# Mutating a nanobody against a Trm112 family protein

The starting design was a 116-residue nanobody (VHH) that could not be placed on its target with confidence. The target was a Trm112 family protein from Candidatus Nitrosotenuis sp., possibly a single domain of it. All structures and binding effects here were computed, and none was measured.

Target sequence: MNKKMMDMLVCPIDKHFPLELIEIKSKQDIVMEGALFCVKCARFYPIIEEIPIMLPDELRDKKQDMDFLKNNKNTLPQKIIKDAKPWHL

Starting nanobody: QVQLVESGGGLVQPRGSLRLSCAASGFTFSIVNMSWYRQAPGKEREMVSTIGIDSDRTNYSDSVKGRFTISRDNAKNTVYLHMNSLKPEDTAVYYCNAQGLRENPWGQGTQVTVSS

A model of the two together, with the target as the first chain:
């Protein structure tokens, strides 16, 4: 994901702006792995292979999302790991 | 500037088929969920279908499930709605819209009229 997209993105659920960006792996202006977080509804959206997974809950893949959280447990903030929607560890 | 341009509407007989297109510009199309909505005269705009950024994630309203298919072509910045088994109740102006954009204008829409 190019970081410039942060000026254009809102939470797909509640339209909140700005989203919080958490970078796990980046190269210059490109976030390769990370997360977007909505402080209003407490939803997180993984960034995997440069692609933010900004889907409504019914289109989310729970297994993929839980694996993402487990793999990044020590890197992501506790508000995501412990308390985020639609699911958390 | 976010722009959404719908096309492919027209007059069709019941049980007919149409393919709608929505050309998008002014944003990174491949990272945005796309939806189709419709508005019949005197009714509120309603969601018809949504497609995720991975084309395998789709959702449909109950009124169109099994008859309509949403798809996208990220190389062409285009989302499609394939409409089969059309009914007079499907008569509406159809709009596409993006989810998760800060600027999110509606396009002109495309008229679909199913004759009775």

Residues are numbered sequentially along each chain, without an antibody numbering scheme. Each variant was compared with the working design, the best one up to that point.

## Phenylalanine in place of Thr28

Binder Thr28, in CDR1, had no reliable contacts in the unsettled starting complex. The phenylalanine variant was predicted to bind about equally well. Its position remained uncertain despite the added aromatic ring, and the mutation was not kept.

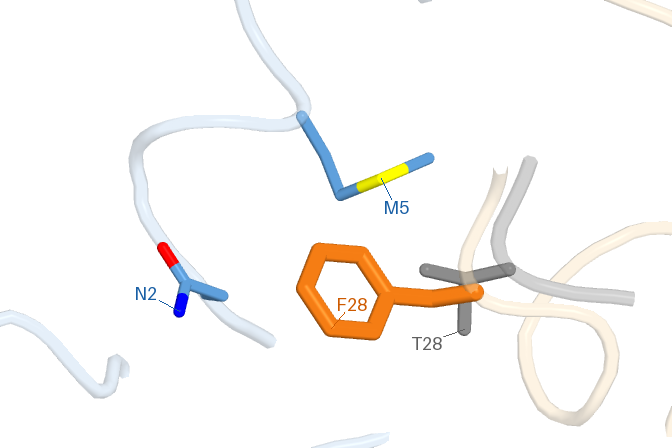
Phenylalanine in place of Thr28 near target Asn2 and Met5, with the old side chain gray, the new one orange and target residues blue. The close-ups each come from a single predicted structure, whose polar contacts are dashed; the text counts only contacts that most of the models share.

## Isoleucines in place of Val32 and Gln99

Neither Val32 in the binder's CDR1 nor Gln99 in its CDR3 had an established partner. With both mutated, the predicted interaction benefited, and this became the working design.

The nanobody now had a defined position: Ile99 packed against target Pro12, while Ile32 grazed target Met5 and Leu9. Nonpolar side chains plausibly suited these nonpolar partners, though neither mutation could be credited alone.

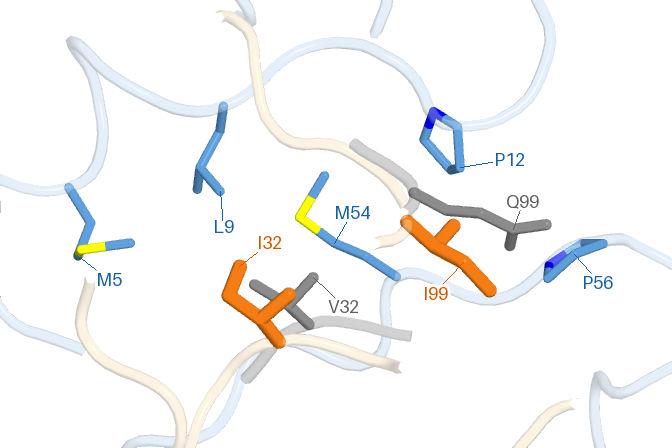
Isoleucines in place of Val32 and Gln99, with target Met5, Leu9, Pro12, Met54 and Pro56.

## Tyrosine in place of Asn33

Binder Asn33, in CDR1, hydrogen-bonded to the backbone of target Met54 and lay against target Leu55. The tyrosine variant outperformed the working design in predicted binding and replaced it.

Tyr33 kept the Leu55 contact but not the hydrogen bond, and binder Leu101 stopped packing on target Met8. These losses left the gain unexplained.

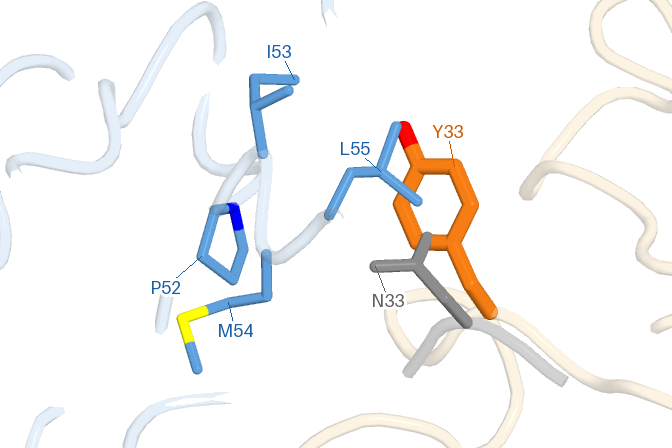
Tyrosine in place of Asn33, with target Pro52, Ile53, Met54 and Leu55.

## Serine in place of Asp56

Binder Asp56, in CDR2, had no lasting contact with the target. According to the model, serine probably left recognition intact, and it was not adopted. Ser56 found no partner either, and binder Thr28 lost its packing on target Met5 at no evident cost.

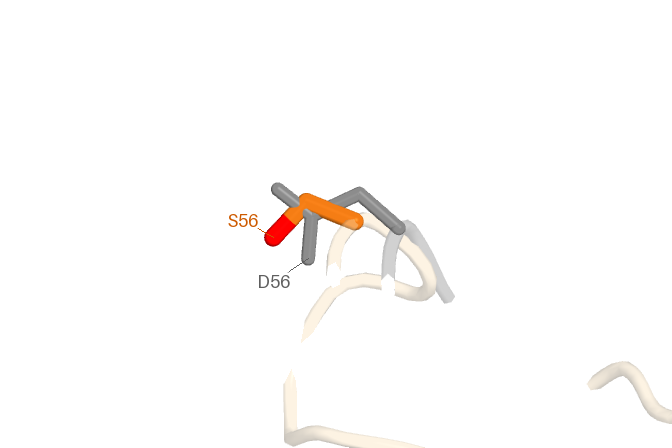
Serine in place of Asp56, with no target residue close enough to draw.

## Methionine in place of Ile99

Binder Ile99 now lightly touched target Pro12, Met54 and Pro56. The methionine variant was predicted to be a far weaker binder and was discarded.

It could no longer be placed with confidence. Methionine is nonpolar too, but longer and more flexible, so isoleucine's compact, branched shape may have mattered.

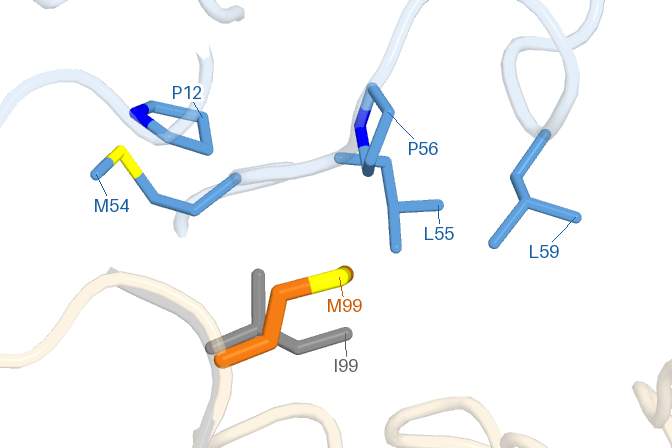
Methionine in place of Ile99, laid onto the earlier design's pose, with target Pro12, Met54, Leu55, Pro56 and Leu59.

## Lysine in place of Ile32

Binder Ile32 only brushed target Met5 and Leu9. With lysine, the predicted interaction suffered badly, so isoleucine stayed.

Again the binding position became uncertain. A charge beside these nonpolar residues may have been costly, although valine had also failed to secure a position in the starting design.

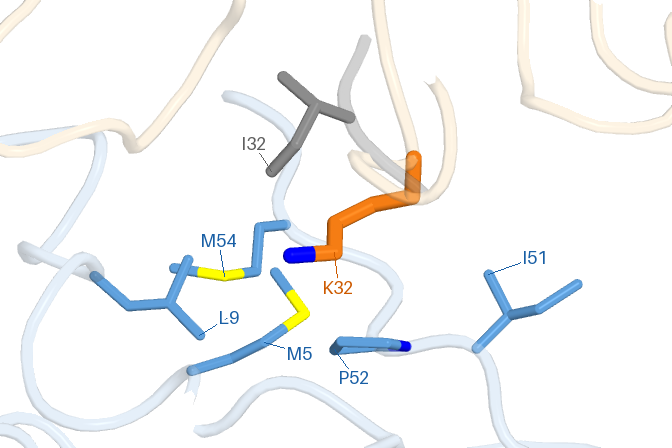
Lysine in place of Ile32, with target Met5, Leu9, Ile51, Pro52 and Met54.

## Threonine in place of Ile53

Binder Ile53, in CDR2, rested against target Ile51. The threonine variant surpassed the working design in predicted binding and was carried forward.

Thr53 touched the same residue, so the contacts did not explain the gain. A smaller branched side chain with a hydroxyl may have suited a partly exposed site.

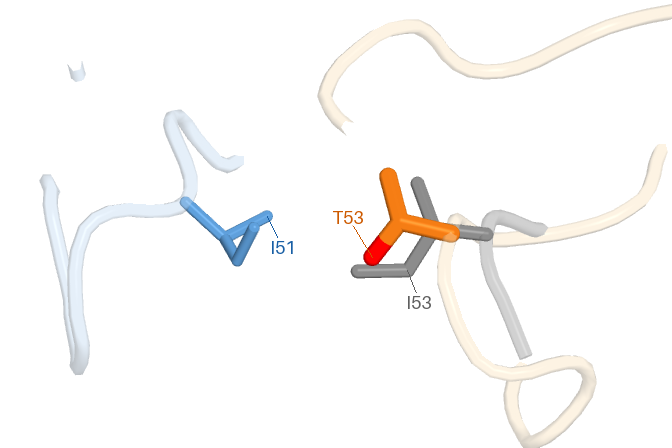
Threonine in place of Ile53, with target Ile51.

## Serine in place of Tyr33

Binder Tyr33 leaned on target Leu55. In the model, serine probably enhanced recognition, and it joined the working design.

Ser33 restored a hydrogen bond to the backbone of target Met54, and binder Ile99 packed against target Pro12 and Pro56. Binder Phe27 lost its packing on target Met8, as did binder Ile31 and Thr53 on target Ile51. Removing the ring may have let the nanobody settle differently. Yet neither size nor hydrogen bonding alone explained the order, since tyrosine had beaten asparagine, which was smaller and made that same bond.

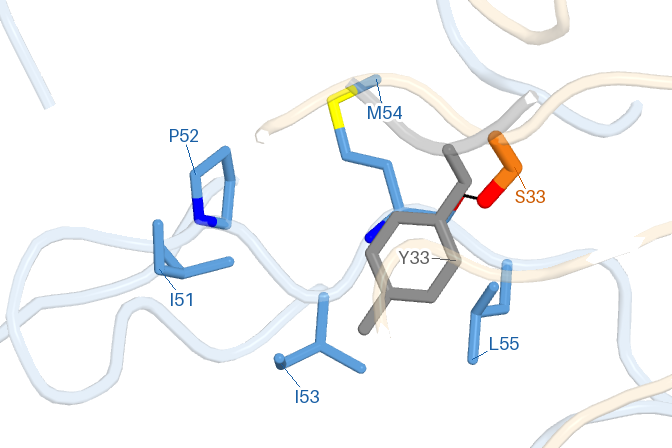
Serine in place of Tyr33, with target Ile51, Pro52, Ile53, Met54 and Leu55.

## Tryptophan in place of Arg57

Binder Arg57, in CDR2, packed on target Leu55 and hydrogen-bonded to target Gln64 and the backbone of target Leu59. The tryptophan variant was a weaker predicted binder and was dropped.

Trp57 lay against both leucines without either hydrogen bond. Elsewhere, the contact changes that had accompanied Ser33 were reversed, suggesting that the bulky ring shifted the whole interface.

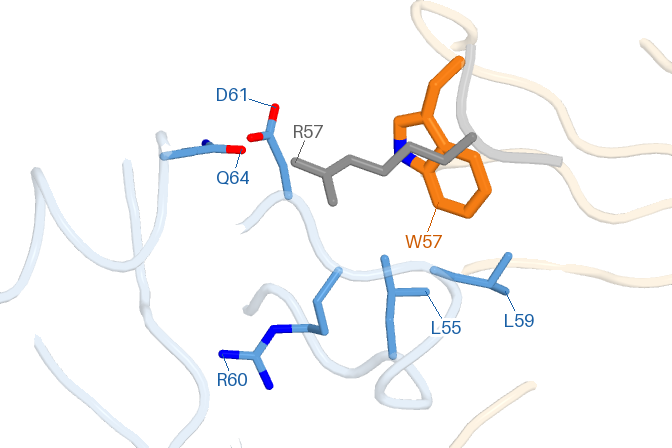
Tryptophan in place of Arg57, with target Leu55, Leu59, Arg60, Asp61 and Gln64.

## Serine in place of Gly52

Binder Gly52, in CDR2, just reached target Leu55 and Leu59. The predicted interaction benefited from serine, which was retained.

Ser52 packed against target Leu55, perhaps filling a small gap. Binder Thr53 regained target Ile51, and binder Arg57 traded target Leu55 and Gln64 for a salt bridge with target Asp61. The hydrogen bond from binder Ser33 disappeared, so it was apparently dispensable.

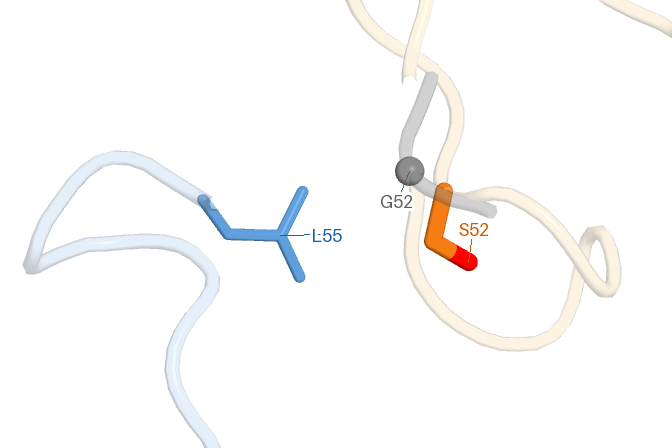
Serine in place of Gly52, with target Leu55.

## Isoleucine in place of Thr58, phenylalanine in place of Leu101

Binder Thr58, in CDR2, skimmed target Leu59, while binder Leu101, in CDR3, packed on target Met8. The working design remained by far the better predicted binder.

Ile58 still only skimmed Leu59. Phe101 lay against target Met5 and Leu9 instead of Met8, and binder Ile31 lost its packing on Met5. The ring may have crowded this helical patch, but the mutations were not tested separately.

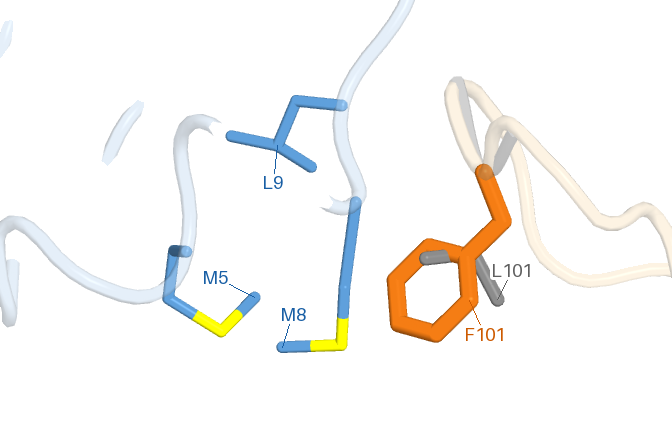
Phenylalanine in place of Leu101, with target Met5, Met8 and Leu9.

## Serine in place of Asp56, revisited

In the updated working design, binder Asp56 still lacked a steady partner. The model indicated that serine probably left recognition unchanged, and aspartate stayed. Ser56 made no lasting contact, consistent with a position outside the interface.

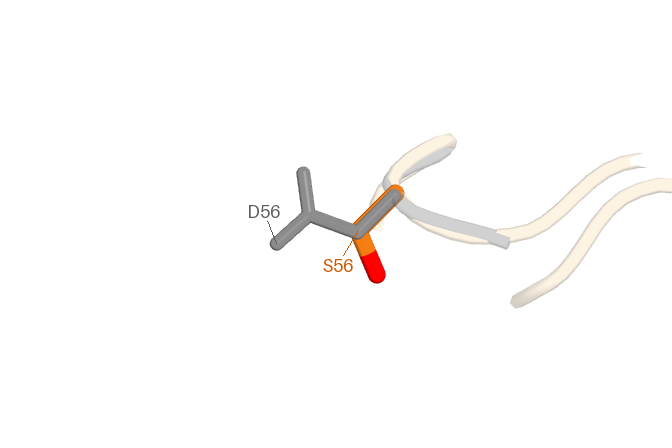
Serine in place of Asp56, again with no target residue near enough to show.

## Valine in place of Arg57

Binder Arg57 now packed and formed a salt bridge with target Asp61, and hydrogen-bonded to the backbone of target Leu59. The valine variant was predicted to be about as effective a binder, so arginine stayed.

Val57 simply packed on Leu59. Arginine's polar contacts thus seemed replaceable, and tryptophan's earlier cost may have come more from bulk than from lost charge.

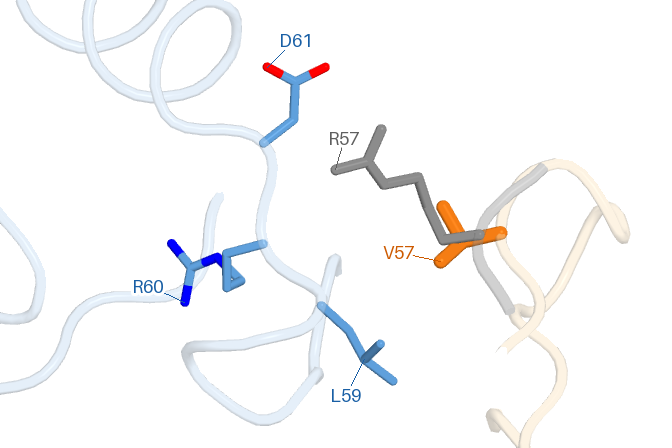
Valine in place of Arg57, with target Leu59, Arg60 and Asp61.

## Valine in place of Ser33, asparagine in place of Ser52

Binder Ser33 lightly touched target Met54 and Leu55, and binder Ser52 packed on Leu55. The predicted interaction suffered greatly, and both serines were kept.

Both new side chains packed against Leu55. Enlarging two residues around one leucine may have crowded it, though the blame could not be divided.

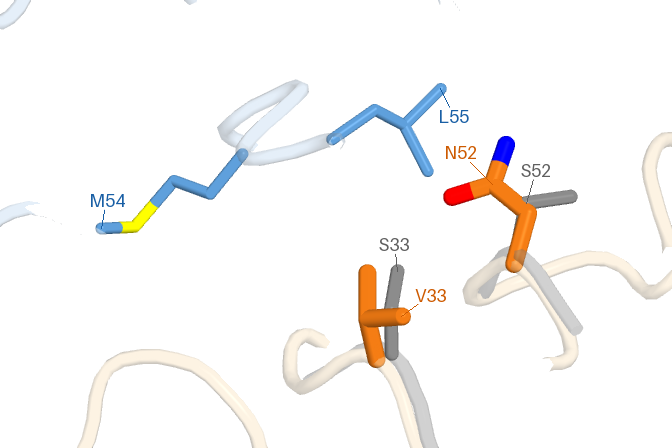
Valine in place of Ser33 and asparagine in place of Ser52, with target Met54 and Leu55.

## Leucine in place of Gly26

Binder Gly26, in CDR1, made glancing contact with target Met8. The leucine variant fell far short of the working design in predicted binding and was set aside.

Leu26 touched Met8 just as lightly, while binder Thr28 gained packing on target Met5 and binder Arg57 a hydrogen bond to target Gln64. These contacts did not explain the drop; the loop may have needed glycine's backbone freedom.

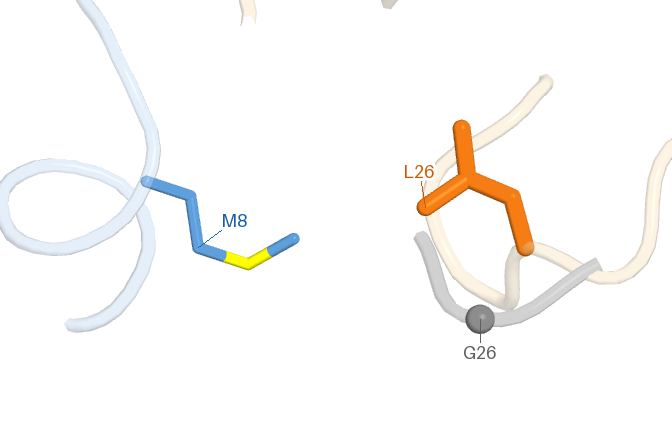
Leucine in place of Gly26, with target Met8.

## Arginine in place of Ile31, tyrosine in place of Leu101

Binder Ile31, in CDR1, packed against target Met5 and Pro52, and binder Leu101 against target Met8. According to the model, the pair probably impaired recognition severely, and it was rejected.

No reliable binding position remained. Either a charge or a larger ring could have disrupted this nonpolar surface, and their effects were not separated.

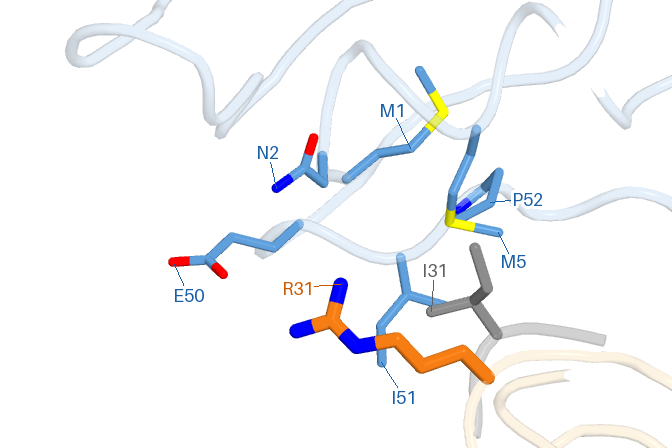
Arginine in place of Ile31, with target Met1, Asn2, Met5, Glu50, Ile51 and Pro52.

## The resulting design

The best design carried Ile32, Ser33, Ser52, Thr53 and Ile99. It was predicted to bind far better than the start, with a confidently modelled interface.

Final nanobody: QVQLVESGGGLVQPRGSLRLSCAASGFTFSIISMSWYRQAPGKEREMVSTISTDSDRTNYSDSVKGRFTISRDNAKNTVYLHMNSLKPEDTAVYYCNAIGLRENPWGQGTQVTVSS

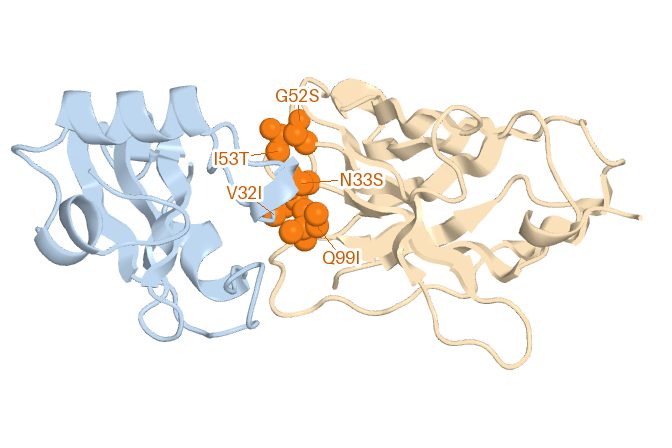
The final complex, with the target pale blue, the binder pale orange and the side chains that differ from the start as orange spheres.

## What the predictions favor

The predictions favor compact aliphatic side chains on this largely nonpolar site: binder Ile31 against target Met5 and Pro52, Ile99 against target Pro12, and Leu101 against target Met8, with Ile32 nearby. CDR3 adds backbone-to-backbone hydrogen bonds, from Gly100 to target Val10 and from Arg102 to target Met8. Arg102 also packs on target Met8, Val10 and Phe17, although neither binder residue was varied.

Small polar residues are favored at binder positions 33 and 52, beside target Leu55, and at 53, against target Ile51. Binder Thr50 and Asn59, both untested, cover target Leu59. Binder position 57 accepts arginine or valine, and position 56 aspartate or serine.

The predictions disfavor lysine at binder position 32, methionine at 99, tryptophan at 57 and leucine at 26. Arginine at 31, aromatic rings at 101, isoleucine at 58 and jointly enlarging 33 and 52 also warrant caution, though that evidence came only from paired mutations.